Designing a minibinder against a bacterial four helix bundle protein

A lone tyrosine, surrounded by arginines, marked the helical surface that we will be looking at. It belonged to our target, a four helix bundle protein from bacteria.

Here is the target's sequence: MAHLKLDELVVYRRSEELADHCWNLVWAWDSFARETVGRQLIRAADSIGANIAEGFGRASTADNQRFVRIARGSLYEVRHFLRRADARGLVGEREKKRLREITCELPRLLNGYLRSLKCASVVAEQGP

And here is the starting minibinder, 67 residues long: MSIVEYYASKGMLEELADFAEAQAREISAALREGGLSPEEDARLVRRSDYYAELHFEVQDKMEEEAQ

Every structure and every verdict on binding here was computed, not measured in an experiment.

The binder met the target with its second and third helices. Helix 2 lay against that tyrosine, Y76, while helix 3 offered acidic side chains to the target's arginines, including R66, R69, R72 and R108. A script chose the swaps and applied them to the best design so far, which I will call the baseline.

1. We begin with A17I, in helix 2, where the alanine had no steady contact with the target. The swap was predicted to stabilize the complex, and it entered the baseline. The isoleucine made no lasting contact either, but the binder's neighboring D18 gained a salt bridge to target R83, so the benefit may have been indirect.

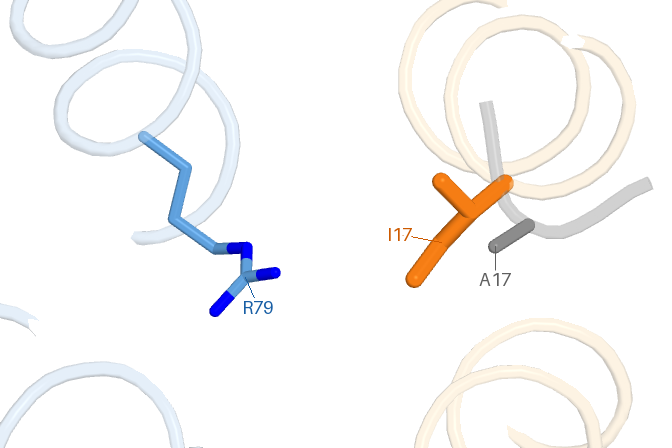
A17I, with the old side chain in gray, the new one in orange and target R79 in blue. Here and below, any dashes link polar atoms that lie close in one sampled model; only those that persist from model to model count as bonds in the text.

2. A24W/S48W replaced an alanine resting against target Y76 and a helix 3 serine hydrogen-bonded to target R72. By the model, this design was far less likely to bind, and it was dropped. The binder could not be placed reliably. Two tryptophans probably needed more room than the interface had, though neither can be blamed alone.

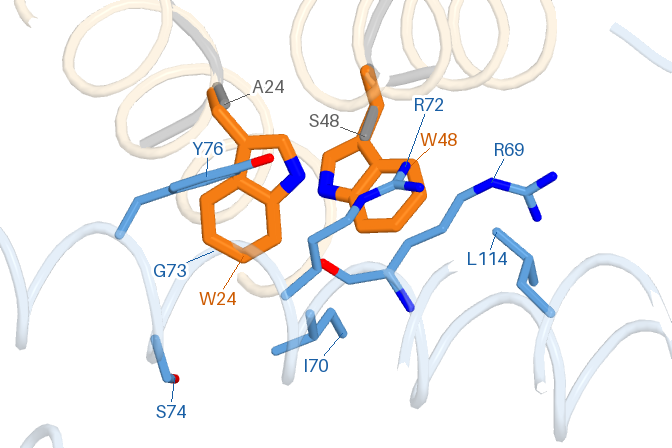
A24W/S48W laid onto the earlier design's pose, near target residues including R69, R72, G73 and Y76.

3. A24V changed that same alanine beside target Y76. It was predicted to strengthen binding and joined A17I in the baseline. Valine kept the tyrosine contact, while binder H55 gained a hydrogen bond to Y76 and packing against target P107. A modest addition of hydrophobic bulk may have improved the fit around the ring.

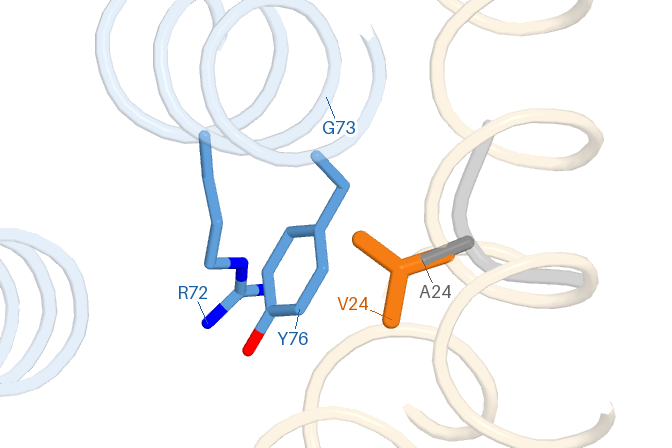
A24V with target R72, G73 and Y76.

4. E21Q/R32P altered two charged residues in helix 2. E21 had touched target Y76 and formed salt bridges with R79 and R83; R32 had touched target I70 and paired with E77. The combination was predicted to be very damaging and was discarded. Those salt bridges vanished, although glutamine hydrogen-bonded to R79. Lost charge pairing, proline's tendency to disrupt helices, or both could have been responsible.

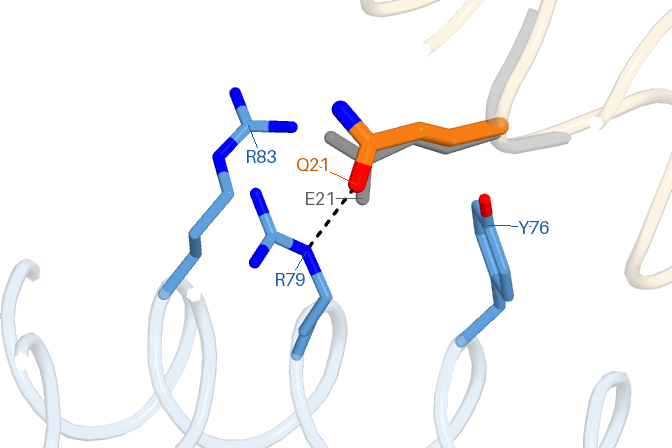
The E21Q swap beside target Y76, R79 and R83.

5. L31M exchanged a helix 2 leucine that leaned on target R66 and hydrogen-bonded to it through the backbone. The swap was predicted to be harmless but no real gain, so leucine stayed. Methionine preserved both interactions and also reached target R69. Perhaps the backbone bond, which either residue could supply, mattered more than the side chain.

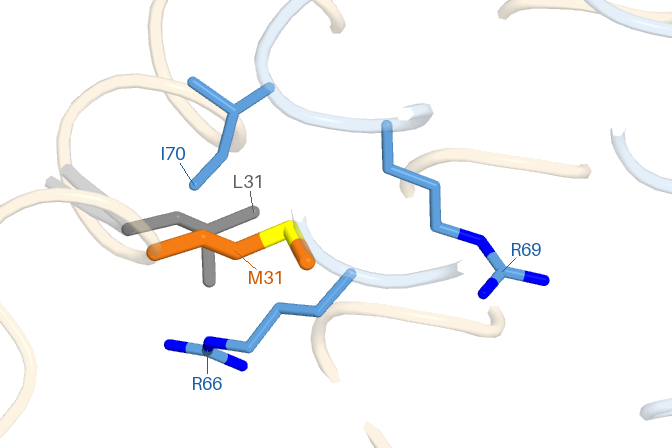
L31M alongside target R66, R69 and I70.

6. R25H/D41E involved both helices. R25 had lain against target Y76, E77 and H80, close to the like charge of R83, and D41 had formed a salt bridge with target R66. The pair was predicted to destabilize the complex severely and was not kept. No trustworthy pose emerged. Shortening one side chain while lengthening the other may have spoiled the fit, but their effects could not be separated.

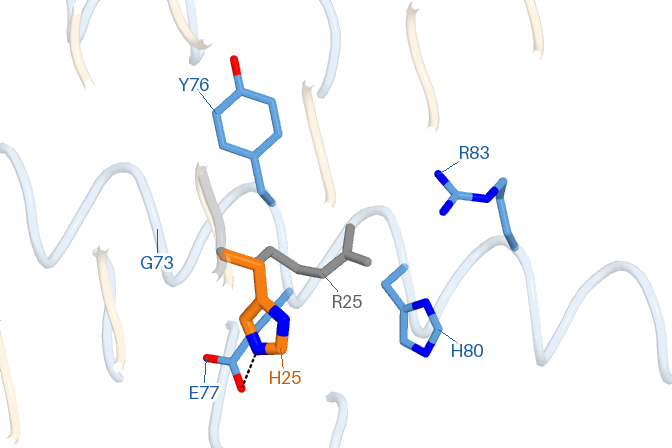
The R25H swap with target Y76, E77, H80 and R83.

7. S48R put arginine in place of the serine that hydrogen-bonded to target R72. The model rated this design much less likely to bind, leaving the baseline unchanged. It found no convincing arrangement for the complex. I would infer that a long, positive side chain was a poor match for a tight spot among the target's arginines.

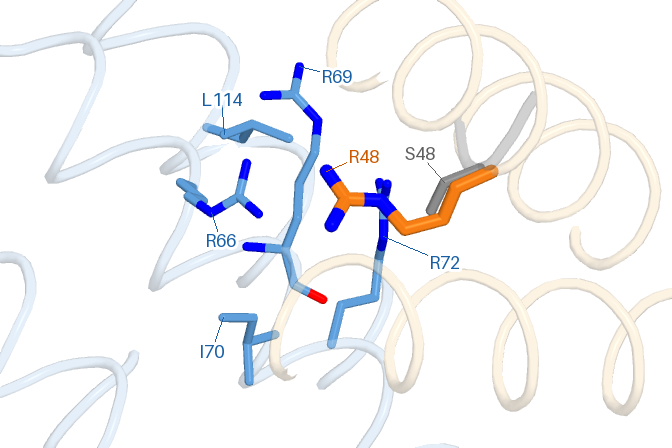
S48R laid onto the earlier design's pose, with target R66, R69 and R72.

8. E21A/Q59L replaced the glutamate that touched target Y76 and bridged to R79 and R83, along with a helix 3 glutamine that only grazed target C104 and R108. It was predicted to weaken binding greatly and was set aside. Leucine settled against R79 and C104, while alanine retained only the Y76 contact. The missing salt bridges were a plausible cost, though the leucine may have contributed too.

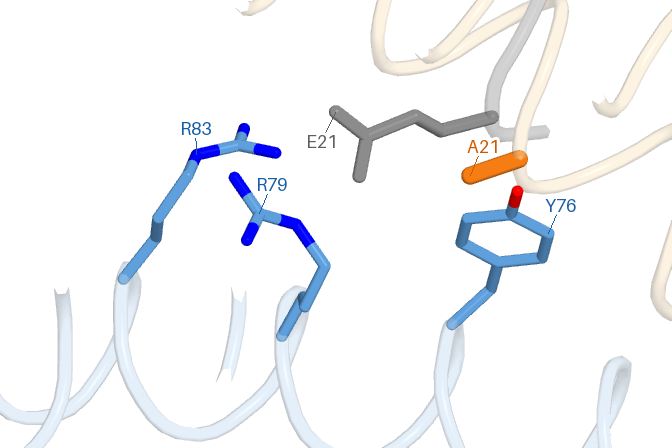
The E21A swap facing target Y76, R79 and R83.

9. In R25K/S28T, the outgoing arginine had contacted target Y76, E77 and H80. The serine, also in helix 2, had sat against target G73 and hydrogen-bonded to the backbone of I70. Together the swaps were predicted to be very harmful, and neither was retained. Lysine touched only E77, and threonine contacted I70 and G73 without the hydrogen bond. Binder L31, R32 and H55 lost packing too, suggesting that these conservative changes had loosened a wider area.

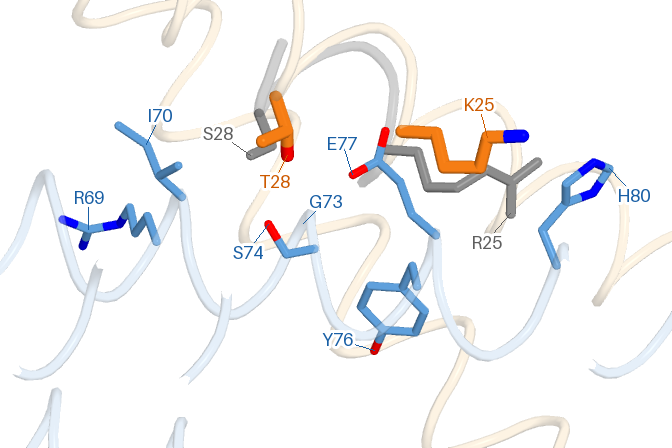
R25K/S28T among target I70, G73, Y76, E77 and H80.

10. S48D placed an acid where serine had hydrogen-bonded to target R72. This was predicted to weaken binding, so serine remained. Aspartate did form a salt bridge with R72, but binder S28 lost its contacts with target I70 and G73, and binder R32 lost its bridge to target E77. Accommodating the larger residue may have shifted the neighboring helix.

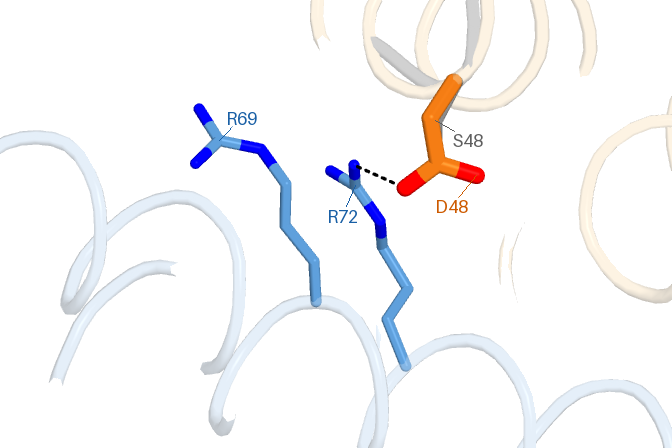
S48D next to target R69 and R72.

11. S48D/D49W repeated that swap at the serine facing target R72 and also replaced an aspartate salt-bridged to target R69 and R72. The design was predicted to be severely damaging and went no further. Its binding geometry could not be established. Since it fared worse than S48D alone, tryptophan probably added harm through its bulk or the loss of D49's charge.

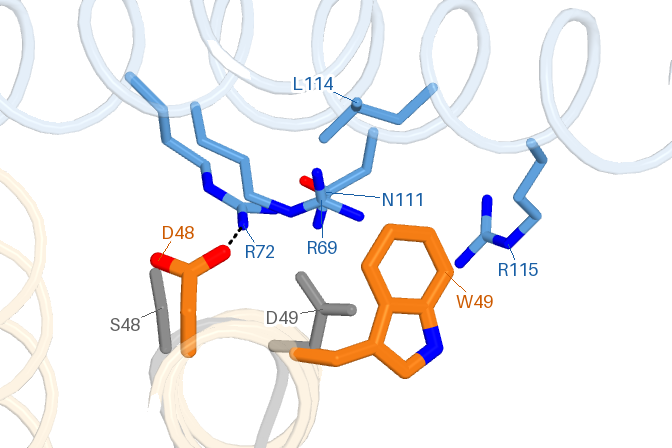
S48D/D49W with target R69, R72, N111, L114 and R115.

12. R25I removed the arginine that lay across target Y76, E77 and H80, near the positive R83. By the model, the result was less likely to bind, and arginine was retained. Isoleucine touched Y76 and E77, while binder H55 lost its hydrogen bond to Y76 and its contact with target P107. Arginine's reach and polar tip were apparently worth more than relief from charge repulsion.

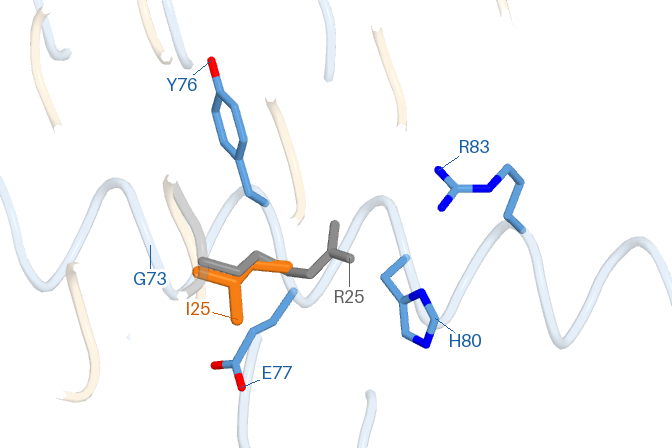
R25I beside target Y76, E77, H80 and R83.

13. S48N offered target R72 a neutral amide in place of its serine hydrogen-bond partner. The swap was predicted to destabilize the complex and was rejected. Asparagine maintained the bond, but binder S28 left target G73 and switched its backbone partner from I70 to R69, and binder R32 parted from target E77. The resemblance to S48D pointed to size more than charge.

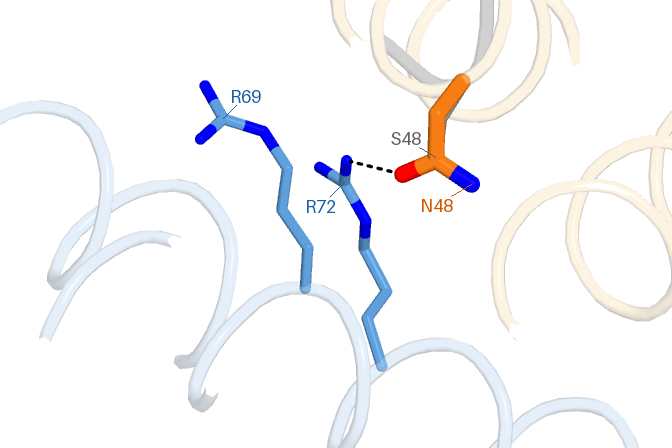
S48N with target R69 and R72.

14. E21Y introduced a ring where glutamate had touched target Y76 and paired with R79 and R83. It was predicted to be very harmful, and the baseline stood. The new tyrosine packed against Y76 and R79 and hydrogen-bonded to R79, but both salt bridges were gone. As with glutamine and alanine here, the result was consistent with a need for negative charge.

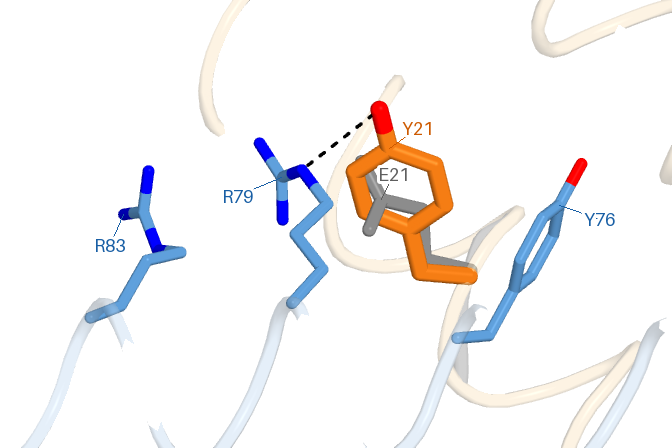
E21Y near target Y76, R79 and R83.

15. H55Y enlarged a helix 3 histidine that hydrogen-bonded to target Y76 and R79 and nestled against Y76 and P107. The change was predicted to be damaging, so histidine stayed. Tyrosine kept the packing and the R79 bond, even adding packing against R79, but lost the bond to Y76. The smaller ring probably positioned its polar atoms better.

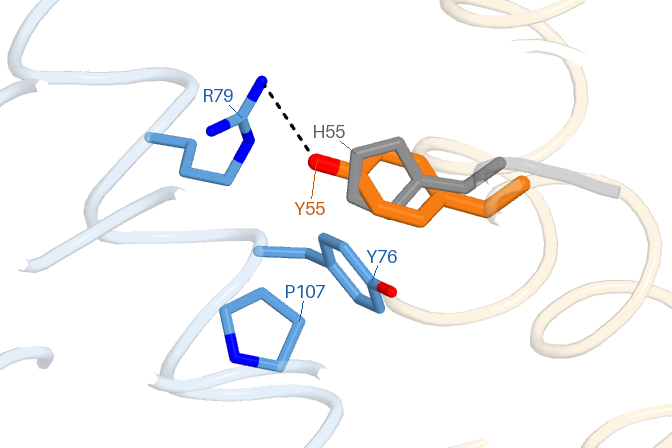
H55Y among target Y76, R79 and P107.

16. Q59I changed the glutamine that only brushed target C104 and R108. It was predicted to weaken binding sharply and was abandoned. Isoleucine made just a glancing contact with target R79, while binder R32 lost its bridge to target E77 and binder H55 lost touch with target P107. The contacts at position 59 did not explain so large an effect.

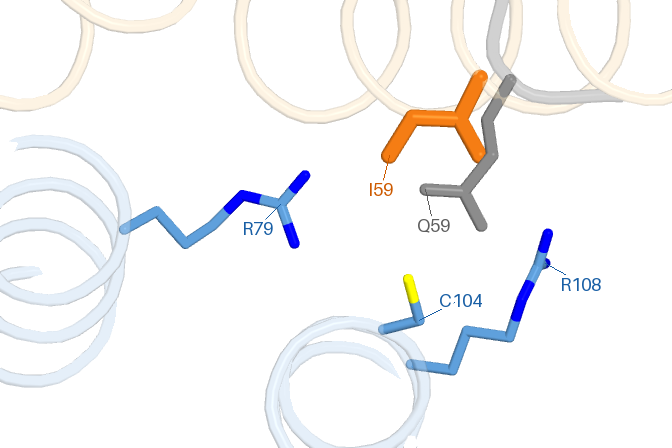
Q59I with target R79, C104 and R108.

17. A52R replaced a helix 3 alanine tucked against target R72. By the model, this design was far less likely to bind, and alanine was kept. There was no dependable pose to inspect. Crowding and repulsion from R72 were both likely causes, much as with arginine one turn away at binder position 48.

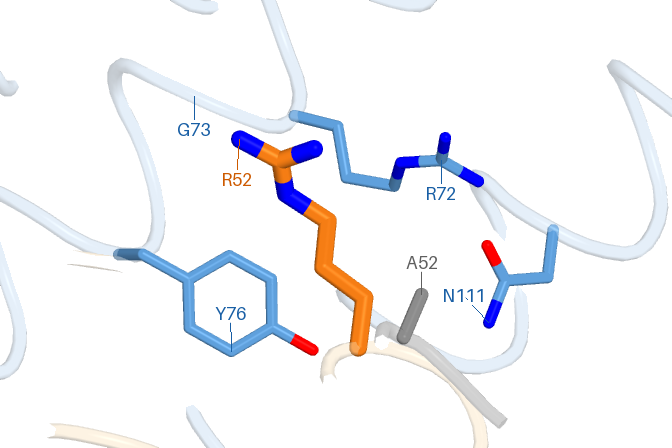
A52R beside target R72, G73, Y76 and N111.

18. R25F put phenylalanine where arginine had spanned target Y76, E77 and H80. The swap was predicted to destabilize the complex greatly and was not adopted. The ring touched the same residues, yet farther along the binder's helix, S28 lost its hydrogen bond to target I70, and L31 and R32 lost packing. A rigid ring may have displaced a helix that flexible arginine had allowed to lie close.

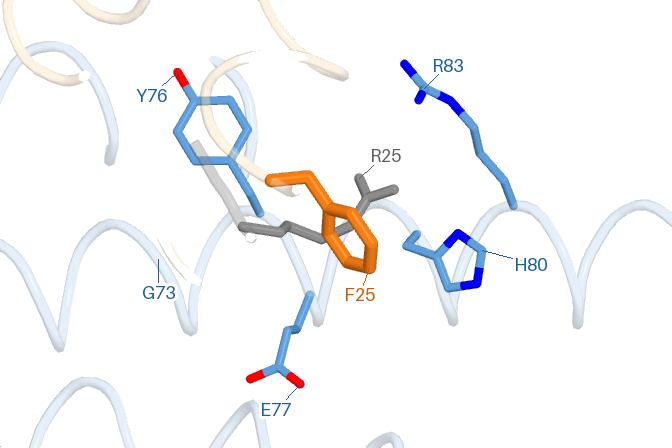
R25F alongside target Y76, E77, H80 and R83.

19. R32K/V45S changed the arginine that touched target I70 and paired with E77, plus a helix 3 valine resting on target R69. The pair was predicted to be advantageous and entered the baseline. Lysine kept the I70 contact without the salt bridge, and serine still touched R69. Binder S28 now hydrogen-bonded to the target backbone at R69 and G73 instead of I70, and binder L31 moved its packing from target R66 to R69. This reseating may have helped, but neither swap can take the credit alone.

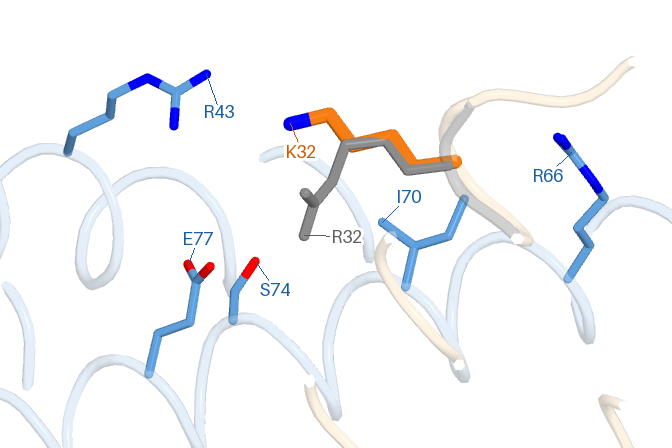
The R32K swap with target R66, I70, S74 and E77.

The best design overall therefore carried A17I/A24V/R32K/V45S. By the model, it was far more likely to bind than the starting design, and its interface was predicted with confidence.

Here is its sequence: MSIVEYYASKGMLEELIDFAEAQVREISAALKEGGLSPEEDARLSRRSDYYAELHFEVQDKMEEEAQ

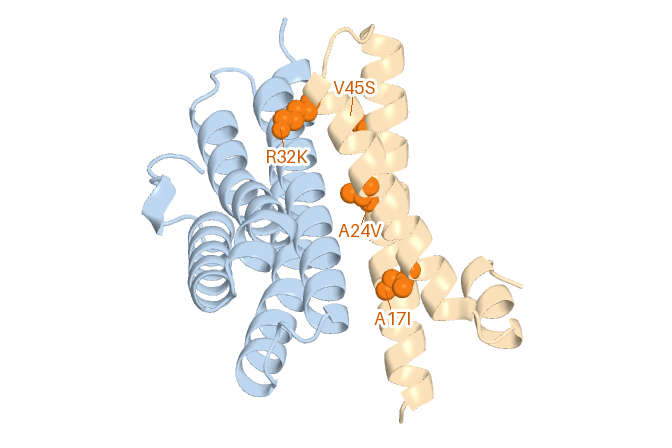
The whole final complex, with the target in pale blue, the binder in pale orange and side chains that differ from the start as orange spheres.

So what did this target want from a binder? Around target Y76, the predictions favored a modest hydrophobic residue, valine, at binder position 24, a long, flexible arginine at 25 and a hydrogen-bonding histidine at 55. Farther out, the favored design met the target's positive charges with acids: E21 paired with R79 and R83, D41 with R66, D49 with R69, R72 and K118, and D60 with R108. Binder F56 added packing against target P107, R108 and N111, although neither it nor D60 was varied.

Where the helices came close, the predictions favored small binder side chains: serine at 28 to bond with the target backbone, and serine at 48 and alanine at 52 against target R72. They also favored isoleucine at 17, glutamine at 59, and lysine at 32 together with serine at 45, while accepting leucine or methionine at 31. They argued against removing the charge at 21, replacing the arginine at 25, enlarging the serine at 48 or putting arginine at 52. Above all, they warned against judging a swap by its own contacts, because a new salt bridge or a well-packed ring could come with losses elsewhere along the interface.